The starting design was a 66-residue helical minibinder directed at a putative response regulator receiver protein from Leptospirillum. Every structure and effect described here was predicted, and none was measured.

Target sequence: MPLDSETLPMSASQKNRKKILVVEDDVVALDLLEEILKKGGFAVSVSQSAEEAIAHLDREEASLILTDLRMPGRSGMDLLRSIKKDHPDLPVIILTAFGDEHLWVEALSLGAIDLIPKPFKKQEIIEVVQRTLDAIGRSPSGHLKQSPPGNTD

Starting binder sequence: SEEIRRRIERIIEGLREIAREFKRRGREEHTRKARAAVRFLERSEPSPHTLSIAIRFYAYFERLLQ

This is the structural model for those sequences.
């Protein structure tokens, strides 16, 4: 029997690490986000474009998408529309530039679950992602549980 | 944490007033967007993160109203 048998116990949290798909065209920013999220205890996959992210989701599941809005070619807004059409239960968090508040509201209206304005703190990324995933874990169907919006005029 | 919640609630009330003013002026798209911002803030847990977004939304919509 090998001494390093793969039967050695692993914690359930290590086996069930949530997979975050990070979408960012800037390789330096992408590497930083990957490092931050890995240190936060997440499994991380990366894509440099909306097209690459969509193709990735055809092959692998993700628990959450973190995407920049401004990318060459198809934008993060286009990606958001596609995700909400084909994967409506997949939470999407938007990384946004300061001064783009009109795009923030549009992203929320299209179904983005949260926003992280740049510049961001490393801990802010980890906390927002973790809170989002925790809210989904509390839902009996695995969907993010939210109170219905107030009907206000 | 309680202070943060109260500050977010005050901002939400301000955004509701701004949305009503957009509606009175016939600014349909701005009304919709201000209300979407309110719904986001209402469903979000109180936190420094949410407060920072709330402050930026208020400044943005207040500027559009001018």

The binder met the target with its second and third helices. On helix 3, H49 hydrogen-bonded to target D114, E124 and the backbone of L115, while I53, R56, F57, Y60 and F61 covered a largely hydrophobic surface around target W104 and V105. On helix 2, K33 lay against target V105 and F40 against target L108 and D114, while R32 and R43 formed hydrogen bonds to target S109 and the I113 backbone, respectively. Each round edited the best design so far, called the reference.

## Round 1: S47A+R56W

S47A+R56W weakened the predicted interaction. In a binder loop, S47 had grazed target R131, whereas alanine made no stable contact. At position 56, tryptophan kept target W104 but exchanged F98 for P117. The effects of the two edits could not be separated.

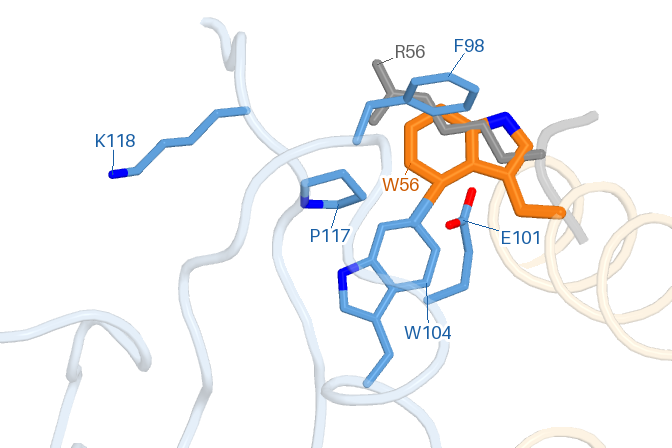
R56W near target F98, W104 and P117, with the old side chain in gray, the new one in orange and target residues in blue. The close-ups each come from a single predicted structure, whose polar contacts are dashed; the text goes by what most predictions agree on, which may be fewer bonds.

## Round 2: R56H

Relative to the reference, R56H gave a roughly equivalent predicted binder and was not adopted. Histidine lay against target F98 and W104 as arginine had, suggesting that either flat, nitrogen-containing group could suit these aromatic rings.

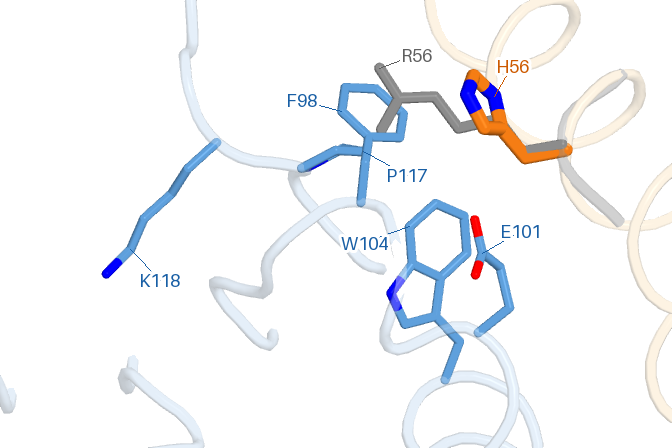
R56H beside target F98, E101 and W104.

## Round 3: F40K

When the binder carried F40K, its computed affinity fell. Lysine still touched target L108 and hydrogen-bonded to the I113 backbone, but binder R43 lost its own bond there and binder I53 parted from target L115. A flexible, charged side chain probably covered the leucine less well than a phenyl ring.

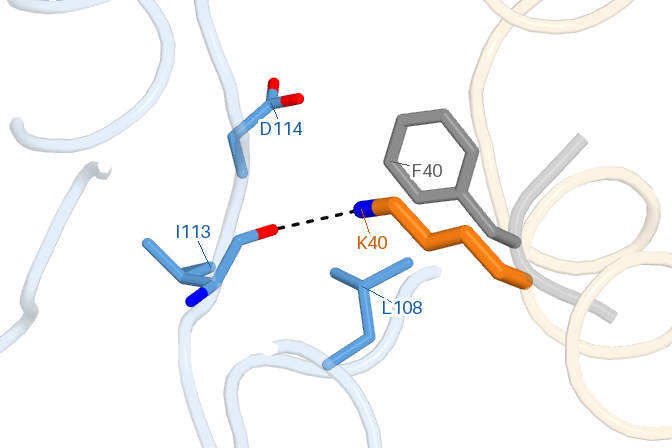
F40K with target L108, I113 and D114.

## Round 4: I53F+R56H

The binder with I53F+R56H was predicted to be weaker than the reference. F53 added target P117 to its contacts and H56 added target E101, while binder H49 gained P117 but lost V128 and its hydrogen bond to D114. Since R56H alone had been neutral, the bulkier residue at 53 was the likelier cause.

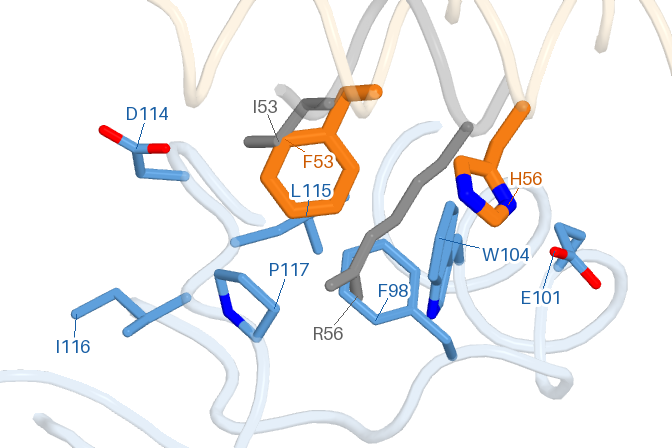
I53F+R56H among target F98, E101, W104, L115 and P117.

## Round 5: R56N

R56N rendered the binder less potent in the predictions. Asparagine touched target F98 and W104 just as arginine had, so the contacts did not explain the loss. Its small amide may have offered those rings less surface than arginine or histidine.

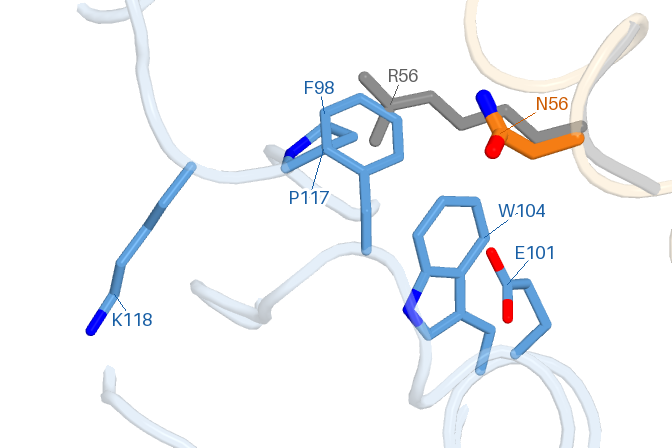
R56N beside target F98 and W104.

## Round 6: F57L+F61T

Modelled engagement of the target intensified with F57L+F61T, and this variant became the reference. On helix 3, L57 kept target W104 and L108 but released V105, and T61 made no lasting contact where F61 had touched V105. Binder R43 gained a hydrogen bond to the target A112 backbone. Smaller side chains may have let the helices settle better, although neither edit was tested alone.

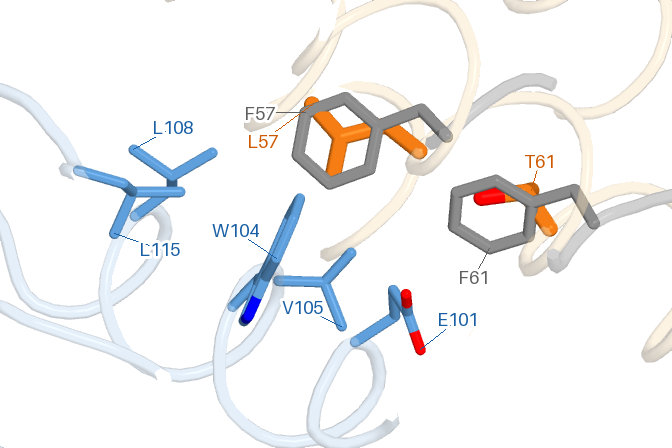
F57L+F61T with target W104, V105 and L108.

## Round 7: I53F

I53F greatly weakened the predicted interaction. In the new reference, isoleucine sat against target W104, L115 and P117, and phenylalanine extended this to F98. However, binder H49 lost its hydrogen bonds to target D114 and the L115 backbone, and binder R43 lost its bond to A112. The ring appeared to gain packing at the expense of nearby polar contacts.

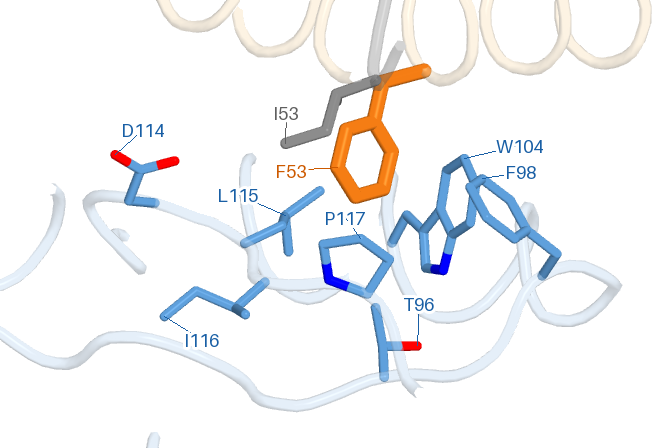
I53F among target F98, W104, L115 and P117.

## Round 8: H49Y

Compared with the reference, H49Y made for a poorer predicted binder. Tyrosine kept the bond to the target L115 backbone and touched P117 and E124, but lost the hydrogen bonds to D114 and E124 and the packing against I116 and V128. Histidine, compact and with two ring nitrogens, probably matched this acidic site better.

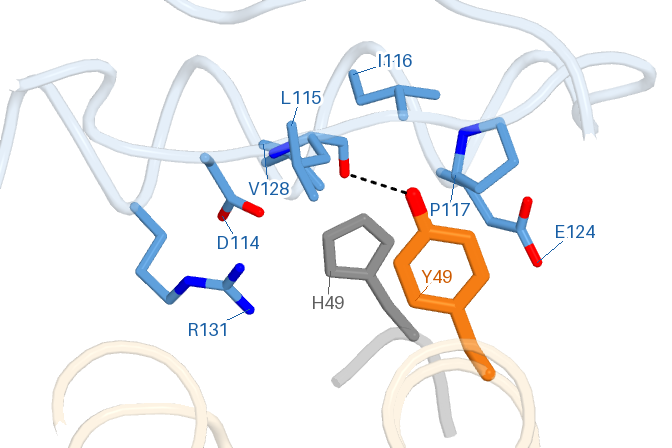
H49Y near target D114, L115, P117 and E124.

## Round 9: Y60K

With Y60K, the binder's expected affinity fell sharply. Tyrosine, near the end of helix 3, had rested on target E101, H102 and V105, and the lysine variant could not be placed reliably on the target. Any attraction to E101 apparently failed to replace the broad aromatic surface.

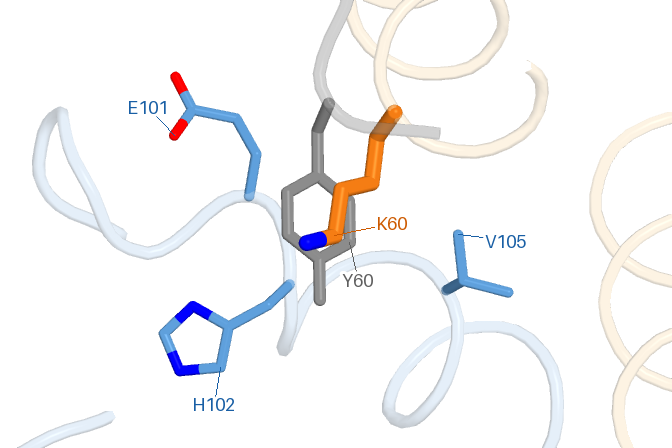
Y60K with target E101, H102 and V105.

## Round 10: K33N+F40Q

The binder with K33N+F40Q was predicted to be far weaker than the reference. K33 had touched target V105, and F40 had covered target L108 and D114, but no dependable binding arrangement emerged for the variant. Both edits removed nonpolar surface from helix 2, and either could have contributed.

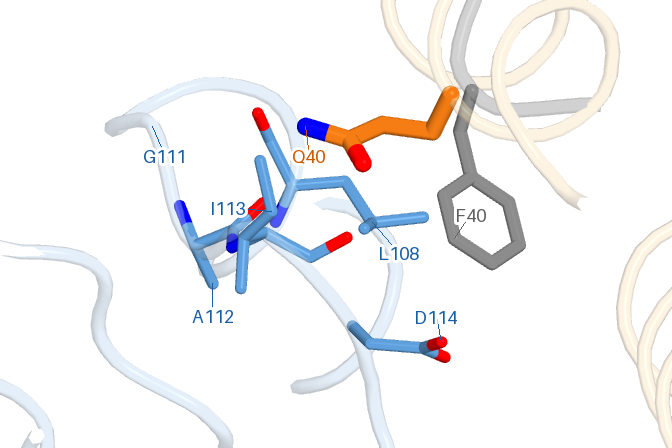
F40Q near target L108, I113 and D114, with the variant laid onto the reference pose.

## Round 11: K33D+I53M

K33D+I53M left the binder with lower computed potency. D33 still touched target V105 and M53 retained target W104, L115 and P117, though binder H49 no longer packed against E124. These similar contacts explained little. The flexibility of methionine or the charge reversal at 33 might have been responsible.

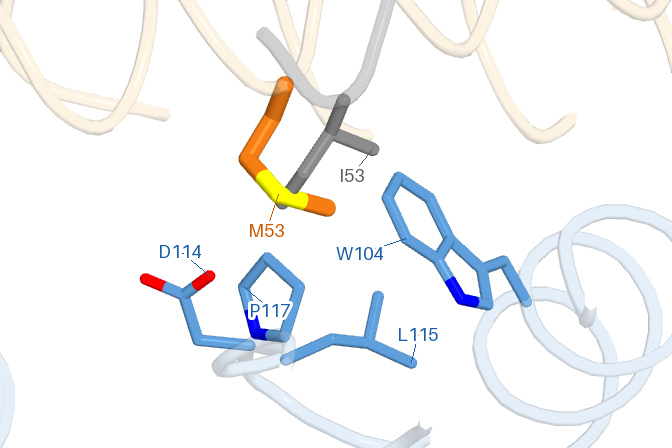
I53M among target W104, L115 and P117.

## Round 12: F40R

Predicted engagement waned steeply with F40R. Where phenylalanine had lain over target L108 and D114, arginine left the binder without a well-defined position. As with lysine, the chance of pairing with D114 did not seem to compensate for the lost hydrophobic ring.

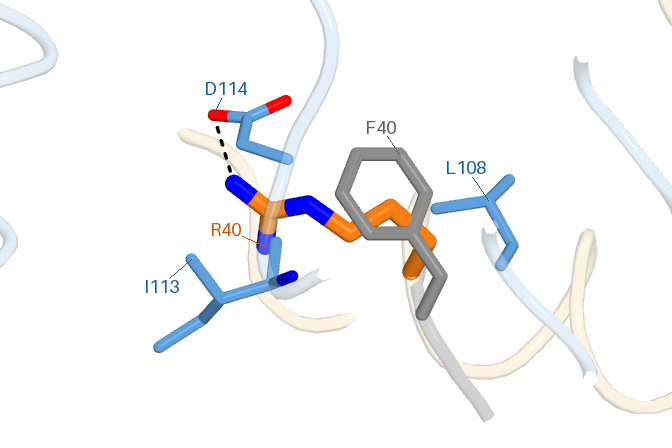
F40R beside target L108, I113 and D114.

## Round 13: R56H

R56H, now made alongside the retained F57L+F61T, strengthened the predicted interaction and was carried into the reference. Histidine kept arginine's packing against target F98, E101 and W104 but gave up a salt bridge to E101, and binder H49 lost its packing against target E124. The contacts did not account for the gain. The same edit had been neutral in round 2, so its value appeared to depend on the neighbouring residues of helix 3.

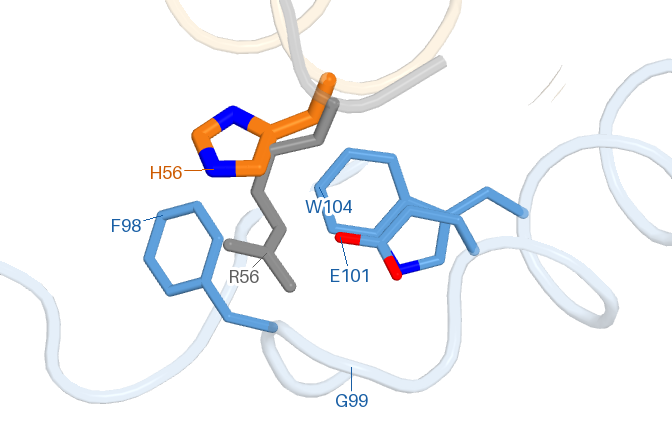
R56H with target F98, G99, E101 and W104.

## Round 14: S47T

Against the reference, S47T produced a comparable predicted binder and was not kept. Serine and threonine both only brushed target R131 from the loop, so the extra methyl group probably had little to act on.

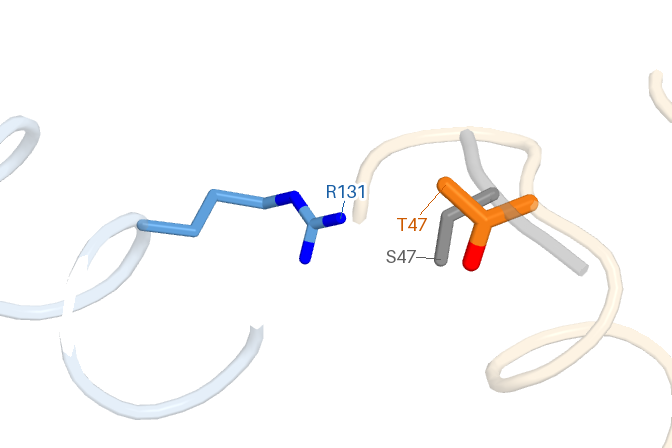
S47T near target R131.

## Round 15: H49I

When the binder carried H49I, its modelled affinity dropped markedly. Histidine had hydrogen-bonded to target D114, E124 and the L115 backbone while resting on I116 and V128. Isoleucine, whose side chain cannot form such bonds, touched only P117, and binder I53 lost target L115. This supported a role for H49 as a polar anchor.

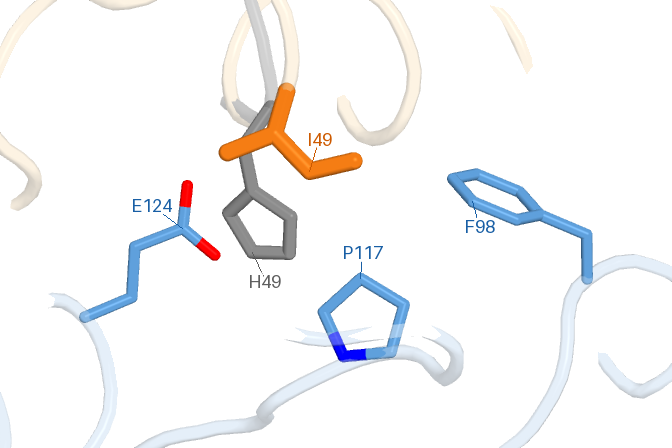
H49I with target F98, P117 and E124, with the old binder laid onto the new pose.

## Round 16: A36T

The A36T variant was a much weaker predicted binder than the reference. Alanine on helix 2 had sat against target S109, and with threonine the binder's placement became uncertain. There may have been too little room for a branched side chain, and threonine is also less favorable in a helix.

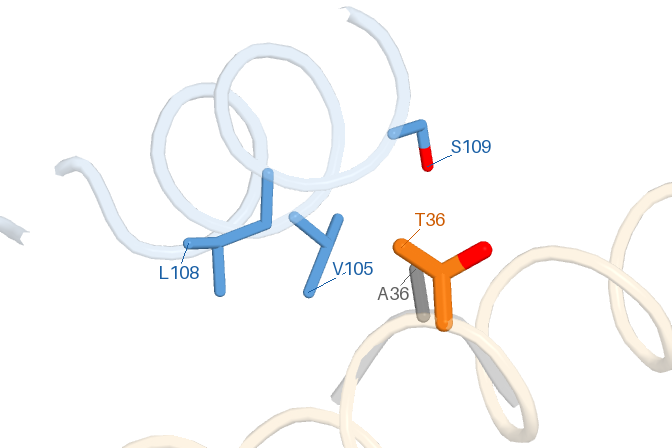
A36T near target V105, L108 and S109, with the variant superimposed on the reference pose.

## Round 17: Y60R

Y60R rendered the binder far less potent in the predictions. Tyrosine's contacts with target E101, H102 and V105 gave way to a complex that could not be modelled with confidence. The result echoed Y60K and suggested that ring packing mattered more here than a complementary charge.

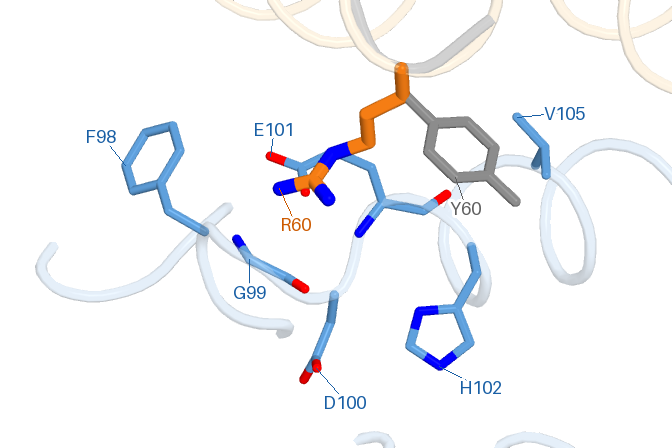
Y60R near target E101, H102 and V105, with the variant overlaid on the reference pose.

## Round 18: R43H

Computed engagement persisted essentially unchanged with R43H, and the reference kept arginine. R43, on helix 2, had touched target I113 and hydrogen-bonded to the backbone of A112 and I113, whereas histidine made no persistent contact. Those bonds apparently added little, perhaps because water could satisfy the same groups.

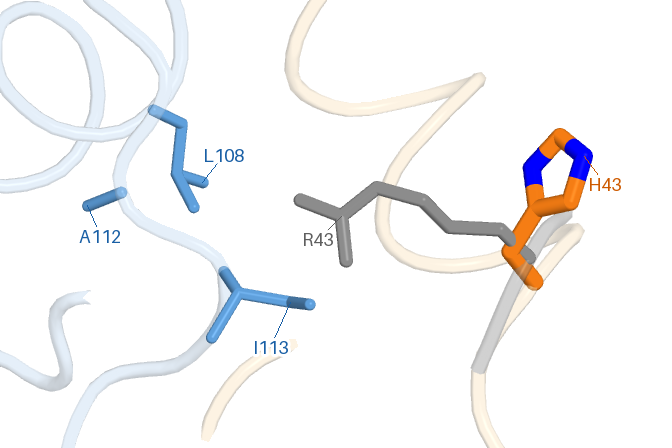
R43H beside target A112 and I113.

## Round 19: K33L+I53W

K33L+I53W severely weakened the predicted interaction. K33 had met target V105 and I53 had fitted against target W104, L115 and P117, but the variant had no reliable bound position. Crowding by tryptophan would agree with the I53F result, although a contribution from K33L could not be excluded.

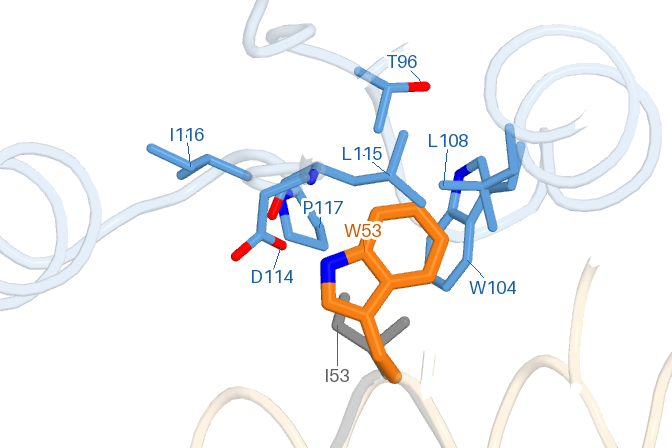
I53W among target W104, L115 and P117, with the variant placed on the reference pose.

## The final design and the target's preferences

The best design carried R56H+F57L+F61T, from rounds 6 and 13. It was predicted to bind far better than the starting design, and its interface was modelled with confidence.

Final binder sequence: SEEIRRRIERIIEGLREIAREFKRRGREEHTRKARAAVRFLERSEPSPHTLSIAIHLYAYTERLLQ

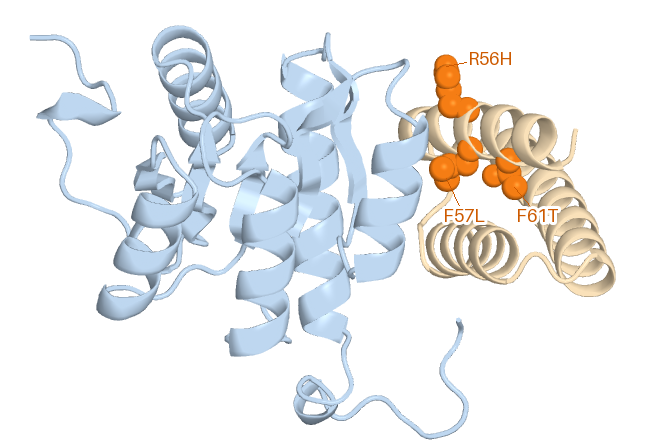
The whole final complex, with the target in pale blue, the binder in pale orange and the side chains of R56H+F57L+F61T as orange spheres.

The predictions favored a binder that combined a polar anchor with closely fitted hydrophobic packing. The anchor was histidine at binder position 49, bonded to target D114, E124 and the L115 backbone, and neither tyrosine nor isoleucine replaced it. The packing came from isoleucine at 53 against target W104, L115 and P117, phenylalanine at 40 over target L108, tyrosine at 60 across target E101, H102 and V105, and a small alanine at 36 facing target S109.

Around target W104, the favored combination was leucine at 57 with threonine at 61, and in that setting histidine outperformed arginine at 56. Positions 43 and 47 tolerated histidine and threonine, respectively, while position 33 was never edited alone and its preference remained unresolved. The predictions argued against replacing the rings at 40 and 60 with positive charges, enlarging 36 or 53, shrinking 56 to asparagine, and giving up the hydrogen bonds at 49.